# Interface mutations in a minibinder designed against a Mycobacteroides NUDIX hydrolase

Target, a NUDIX hydrolase from Mycobacteroides (possibly a single domain of the protein): MSFSVGVAGIVINETDVLIIQRADSGTWESSGGVLEHGETFVEGVRREVLEETGVIVDVHELAVCYLNTSKHVVALAFRCTPQSGTPRPGAESLAVQWVPVAEAVARLNPVFAIRVSDALRPSGQPAVCHHDGVTLIDCRPQGR

Starting minibinder, 68 residues: KIKYNPKLVKALIENYENVIKNLEERLKEKIESGDEDDEDSIKKLKRLIENRKEDLEETKKYYEDLKQ

Backbone model:
Amino acid sequence: MSFSVGVAGIVINETDVLIIQRADSGTWESSGGVLEHGETFVEGVRREVLEETGVIVDVHELAVCYLNTSKHVVALAFRCTPQSGTPRPGAESLAVQWVPVAEAVARLNPVFAIRVSDALRPSGQPAVCHHDGVTLIDCRPQGR
Amino acid sequence: KIKYNPKLVKALIENYENVIKNLEERLKEKIESGDEDDEDSIKKLKRLIENRKEDLEETKKYYEDLKQ
């Protein structure tokens, strides 16, 4: 049995966050996917965001490390800002939108909605969080 | 470091307030049910609420500093 490692980009422009609708589930999420062999975390985030949204990003700090205790997935979410590109769906996304942060939390899959607020914590310190796929178990910022 | 737009920070504050409210309602329901099997989950939920309240206060302080 092994864990998988995922990476996510929480892409912010002013008051908006970039969200995608997953082709496989139809749910709204932040951009992300499984880290490929040979990639650094930054490379994986840039690739997934570009593939899914058409946006090239600057990748900033690690914001949150999530462990899905039920599916054995470690997800690393990074704060990002847009560098270039016009949003468009990719092969694995049905839609890509810039939306106000408040609207994003209402539309995202509940587990992933938490990632937006956690990633935007102003302190900039990363958090370590655990969830079971349905419910957040805990979430602890590391500098507090 | 990314410097946030104040309107985004206000949205975060409102989101934390809503999250805390919902968690406190969930906690109340678990306590009122009286299920012995919930004791560990109640402890974890109380800790989560505490952490979210700290997140809220930190975010409010950041917001006030942006206004200064």

The site on the target comprised a helical surface bearing V101, V105, I114, S117, D118 and L120, a neighbouring patch around I12, H60 and R79, and flanking segments carrying R121, P122, L136 and R144. The binder approached it with an N-terminal loop and two helices.

All structures and outcomes described here were computed, by predicting each complex and evaluating its interface, and none was measured. Each mutant was built on and compared with the template, the best design up to that point, beginning with the starting sequence.

## Helix 2 and the N-terminal loop

The K44A/R52E mutant was predicted to bind about as well as the template, which was retained. In helix 2, position 44 only grazed target I137 with either side chain. R52 had formed a salt bridge with target D118 while lying near the like-charged R121, whereas E52 sat near the like charge of D118. The tolerance of this reversal suggested that the salt bridge contributed little net benefit here.

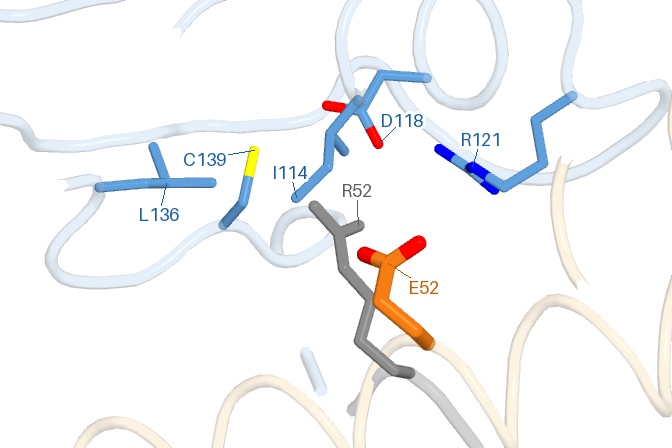
R52E near target I114, D118 and R121, with the old side chain in gray, the new one in orange and target residues in blue. The close-ups each come from a single predicted structure, whose polar contacts are dashed; only those that persist from model to model count as bonds in the text.

With Y4N/E58W, binding was likely to be poorer. Loop residue Y4 had packed against target L120 and P122 and hydrogen-bonded to R79 and the L120 backbone, but the shorter N4 kept no stable contact. In helix 2, W58 exchanged a salt bridge with target R144 for packing on P122 and S123. The pose shifted, and either mutation could have been responsible.

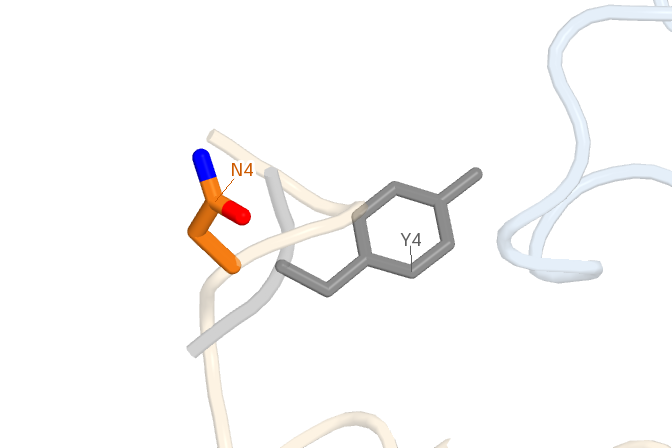
Y4N, with the old binder superimposed on the new pose and no target residue near enough to be drawn.

Benchmarked against the template, K1S/I2F ranked far higher for predicted binding. Position 1 remained peripheral. I2 had rested on target H60 and R79, while F2 also reached I12, T81 and L120 and formed a backbone hydrogen bond with E61. The larger ring probably filled this patch more completely, although it was not tested apart from K1S. This mutant became the template.

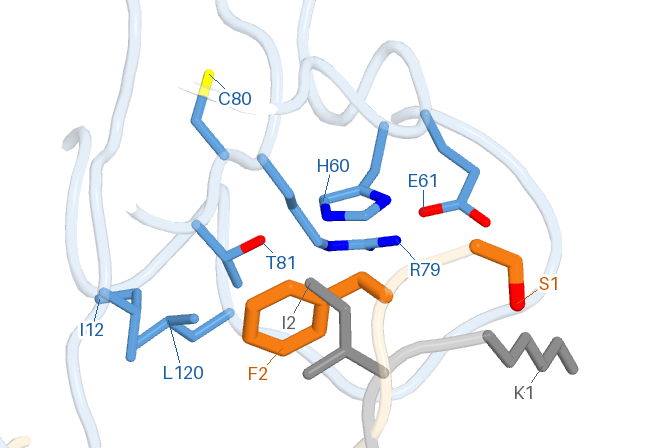
K1S and I2F beside target I12, H60, E61, R79, T81 and L120.

## Helix 1 and the surface around target V101 and V105

The K7H/N22A mutant was predicted to bind worse. Position 7 only brushed target T15 before and after, whereas shortening N22 to alanine removed its packing on target V105. That loss was a plausible cause, though binder N18 gained a contact with the same valine.

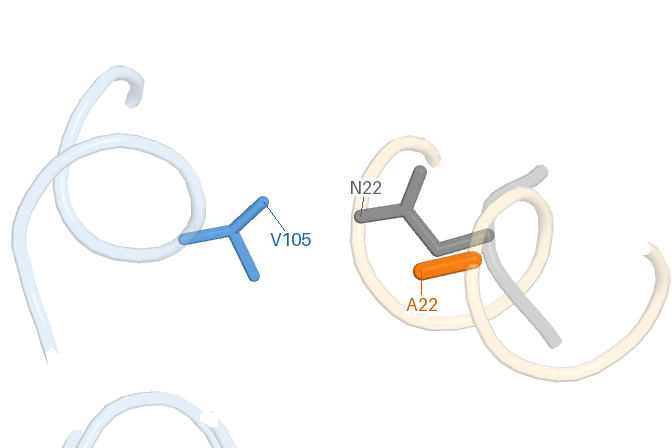
N22A beside target V105.

When L8F/N15D was introduced, the expected binding was far poorer. F8 extended the contact with target I12 to T15, V17, V101 and L120. D15 kept a hydrogen bond to target S117 and packed on V105, but lacked the amide donor with which N15 could bond to the V101 backbone. Binder F2 also lost its contacts with target E61 and L120, so the extra bulk at position 8 may have disturbed the loop.

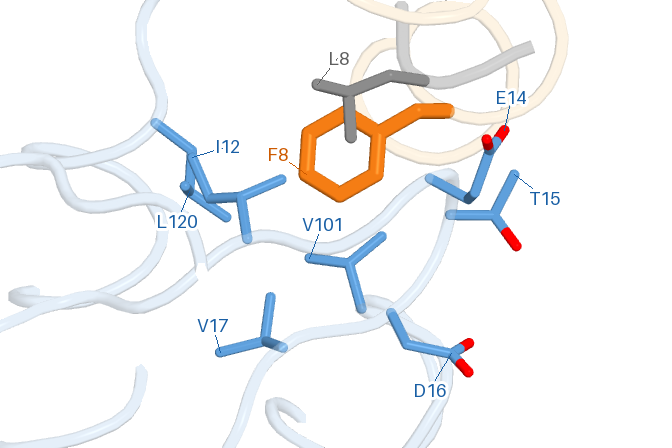
L8F among target I12, T15, V17, V101 and L120.

Relative to the template, N15H/E58N ranked far lower for predicted binding. H15 likewise retained the bond to target S117 and touched V105 in place of V101, while N58 lost the salt bridge with target R144. Binder F2 again gave up contacts, here with target I12, E61 and L120. Preserving the S117 bond was apparently insufficient to offset these changes.

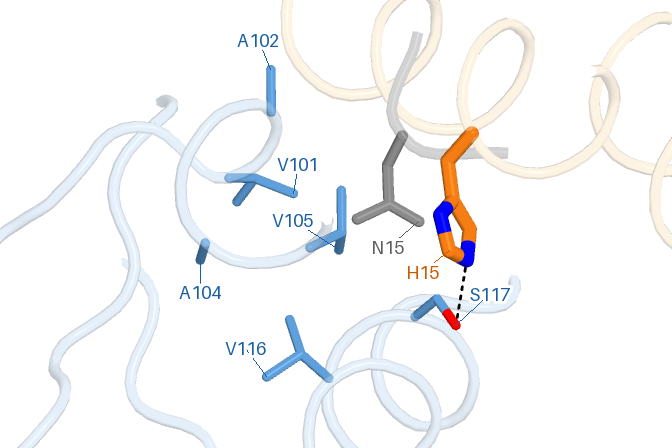
N15H near target V101, V105 and S117.

## Contacts with target L120 to P122 and L136

The Y4F/L48I mutant was modelled as a weaker binder. F4 still packed along target L120 to P122, and against R79, but lost the hydrogen bonds Y4 had made to R79 and the L120 and R121 backbone. In helix 2, I48 touched target L136 as leucine had. The contacts therefore pointed to the missing hydroxyl, without excluding a cost from the branched isoleucine.

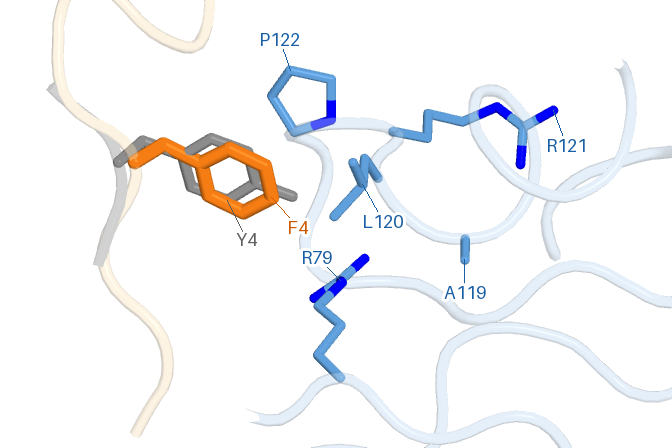
Y4F beside target R79, L120, R121 and P122.

With Y4Q/N51Q, binding was likely to be far poorer. Q51, in helix 2, gained a hydrogen bond to the backbone of target C139, which N51 had scarcely reached. Q4, however, made no persistent contact, and binder F2 lost those with target H60 and E61. A polar group without the ring seemed unable to replace tyrosine.

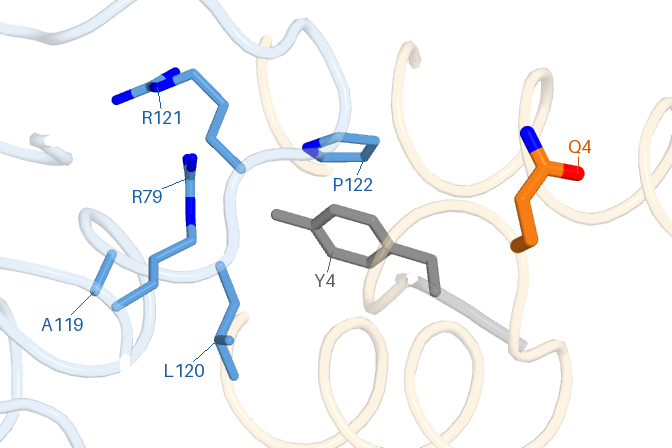
Y4Q with target R79, L120, R121 and P122.

Compared with the template, N22R/L48K ranked far lower for predicted binding. The original residues had packed on target V105 and L136, respectively, and neither replacement held a stable contact. Long, charged side chains were presumably poor partners for these hydrophobic residues.

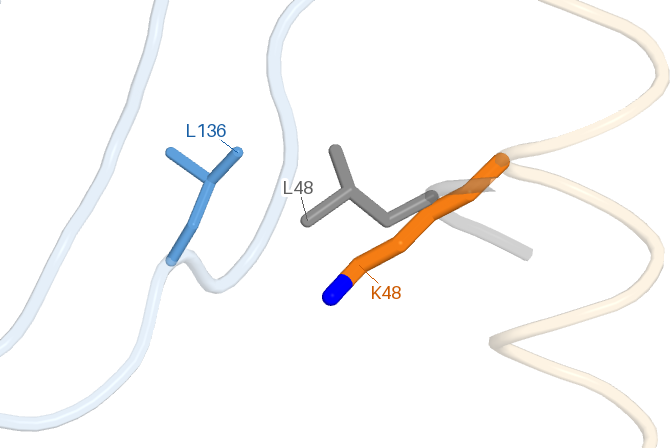
L48K beside target L136.

The Y4M/E58A mutant was predicted to bind far worse. It removed both the ring and hydroxyl of Y4 and the carboxylate that had paired with target R144. No reliable binding pose was obtained, so the new side chains could not be assigned contacts.

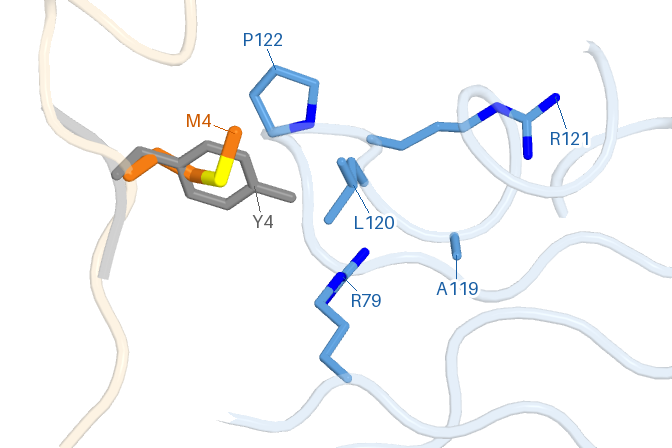
Y4M with target R79, L120, R121 and P122.

## Helix 2 near target D118 and R121

When N22D/D55R was introduced, the expected binding was far poorer. D22 lost the contact with target V105. D55 had formed salt bridges with target R121 and R144, whereas R55 placed a positive charge against R121. Turning attraction into repulsion probably contributed to the decline.

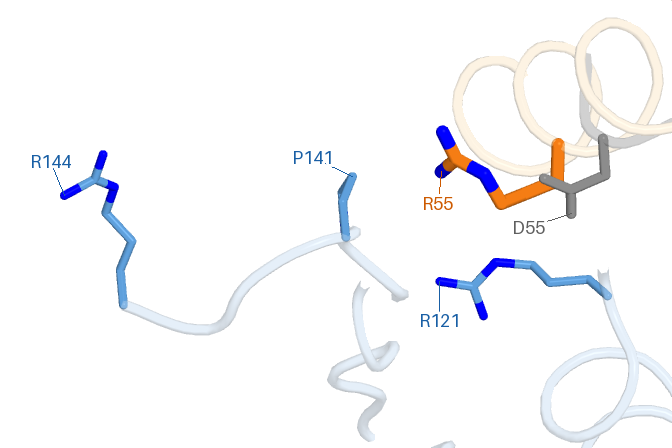
D55R near target R121, P141 and R144.

Benchmarked against the template, L48D/R52L ranked lower for predicted binding. D48 no longer packed on target L136, and L52 replaced the salt bridge to target D118 with marginal contact at R115 and S117. Since R52E had been tolerated, the loss of hydrophobic packing at position 48 may have mattered more.

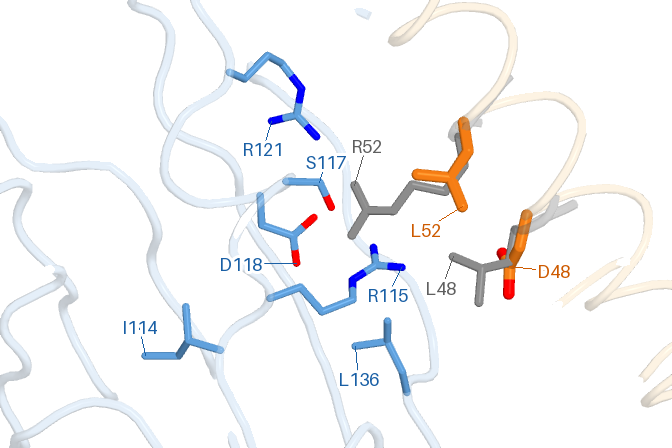
L48D and R52L near target I114, S117, D118, R121 and L136.

The N51L/R52I mutant was predicted to bind far worse. N51 had been barely in contact and R52 had paired with target D118, but neither new side chain engaged the target consistently. Binder D55 also lost its salt bridge with target R121, and binder N15 its bond to the V101 backbone. Aliphatic residues appeared ill suited to this charged region.

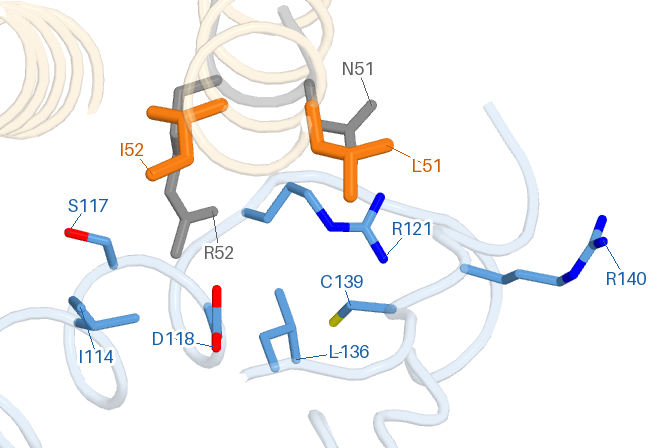
N51L and R52I near target S117, D118, R121, C139 and R140.

## The two helices and the adjoining loop

With K7Q/A11R, binding was likely to be far poorer. Q7 remained at the fringe of target T15. A11, in helix 1, had packed against target T15 and V101, while R11 made no lasting contact, and binder F2 lost its contacts with target E61, R79 and L120. The space suited to a methyl group may not have accommodated arginine.

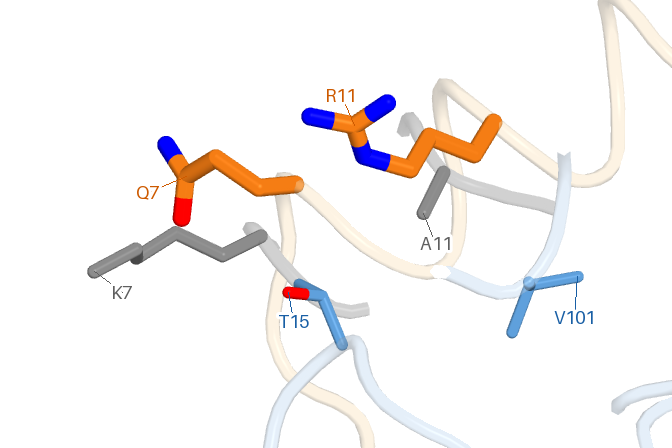
K7Q and A11R near target T15 and V101.

Against the template, N15M/R52K ranked higher for predicted binding. M15 gave up the hydrogen bonds of asparagine and packed on target V101, V105 and S117, suggesting that a flexible, nonpolar side chain suited the two valines. K52 kept the salt bridge with target D118 and remained near R121, while adding packing on I114 and a hydrogen bond to S117. The gain could not be apportioned between the two mutations, and it came despite the loss of the binder's F2 contact with L120 and Y4 bond to R79. Both mutations were carried into the new template.

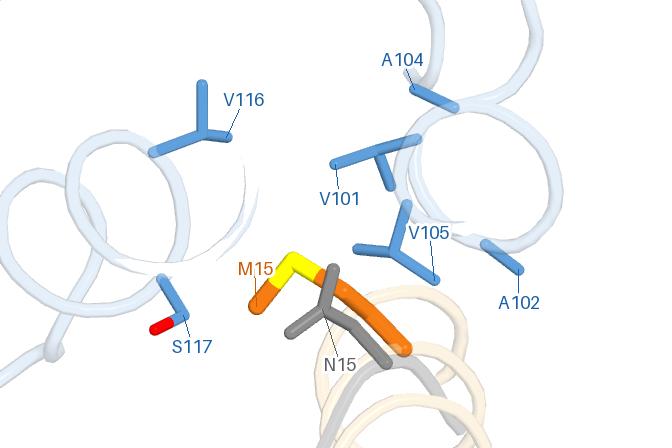
N15M near target V101, V105 and S117.

The P6L/L12I mutant was predicted to bind about as well as this template and was not adopted. Position 6, in helix 1, had no stable target contact with either residue. I12 of the binder kept the packing on target L120 but lost that on V101, which thus seemed dispensable at this position.

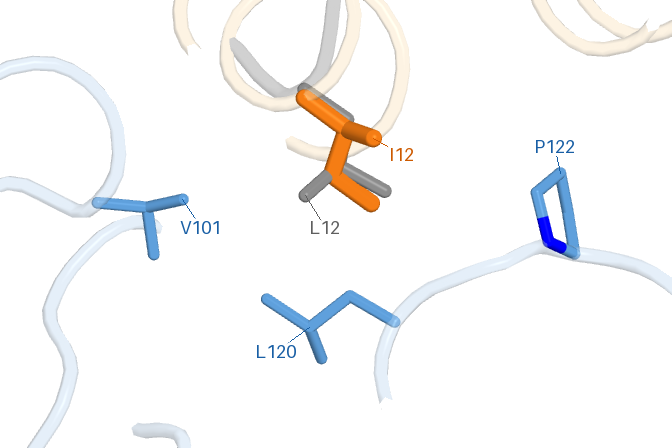
L12I near target V101, L120 and P122.

When N18V/Y62F was introduced, the expected binding was poorer. In helix 1, V18 traded a hydrogen bond to the backbone of target A102 for packing on V105, and binder E14 also lost contact with A102. In helix 2, F62 rested on target P122 as tyrosine had. Weaker anchoring at A102 was a possible explanation.

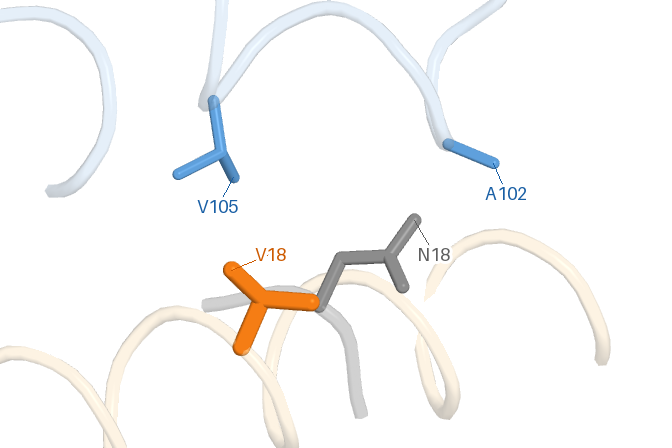
N18V beside target A102 and V105.

Relative to the template, F2Y/A11W ranked far lower for predicted binding. Y2 retained only the contact with target H60, losing I12, E61, R79 and T81. W11 packed on target V101, A102 and V105 in place of T15, and the pose shifted. Either the added hydroxyl or the bulky indole could have dislodged the loop.

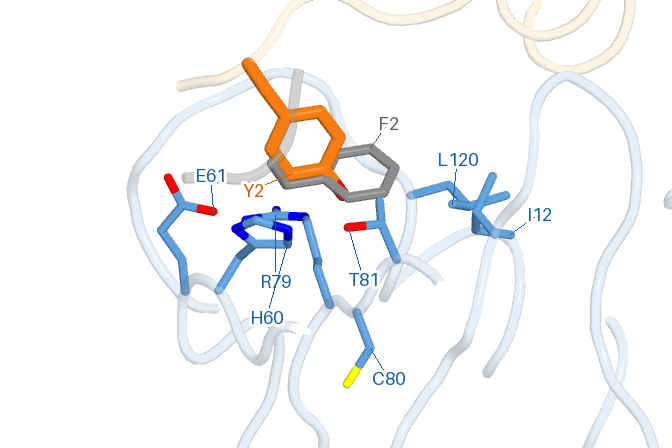
F2Y with target I12, H60, E61, R79 and T81.

## The complete interface

The best design was K1S/I2F/N15M/R52K, which ranked far above the starting binder for predicted binding and had a confidently modelled interface.

Final sequence: SFKYNPKLVKALIEMYENVIKNLEERLKEKIESGDEDDEDSIKKLKRLIENKKEDLEETKKYYEDLKQ

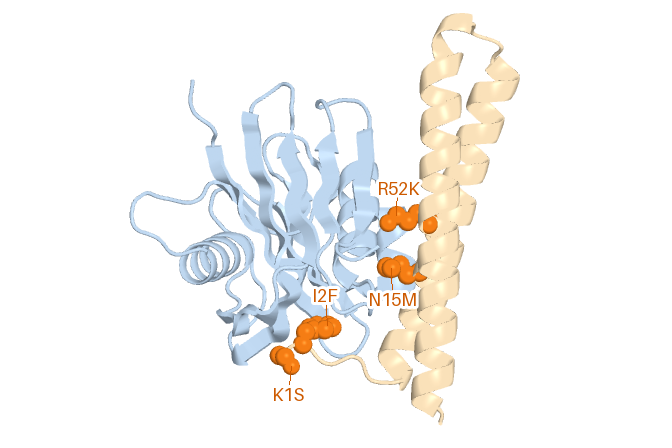
The final complex, with the target in pale blue, the binder in pale orange and side chains that differ from the start as orange spheres.

Although paired mutations left individual contributions uncertain, the predictions favored a binder anchored by two aromatic loop residues: phenylalanine at position 2 against target I12, H60, R79 and T81, and tyrosine at position 4, combining ring packing with hydrogen bonds along target L120 to P122. In helix 1, they favored leucine at 8, a small residue at 11, leucine or isoleucine at 12 and methionine at 15 over target V101 and V105, with asparagine retained at 18 and 22. In helix 2, they favored leucine at 48 against target I114 and L136, lysine at 52 reaching S117 and D118, and acidic residues at 55 and 58 facing R121 and R144.

The predictions disfavored mutants that replaced Y4, enlarged positions 8 or 11, put a charge at 22 or 48, made 52 aliphatic or placed a positive charge at 55. New contacts at a mutated position did not ensure better predicted binding, particularly when the N-terminal loop lost its hold.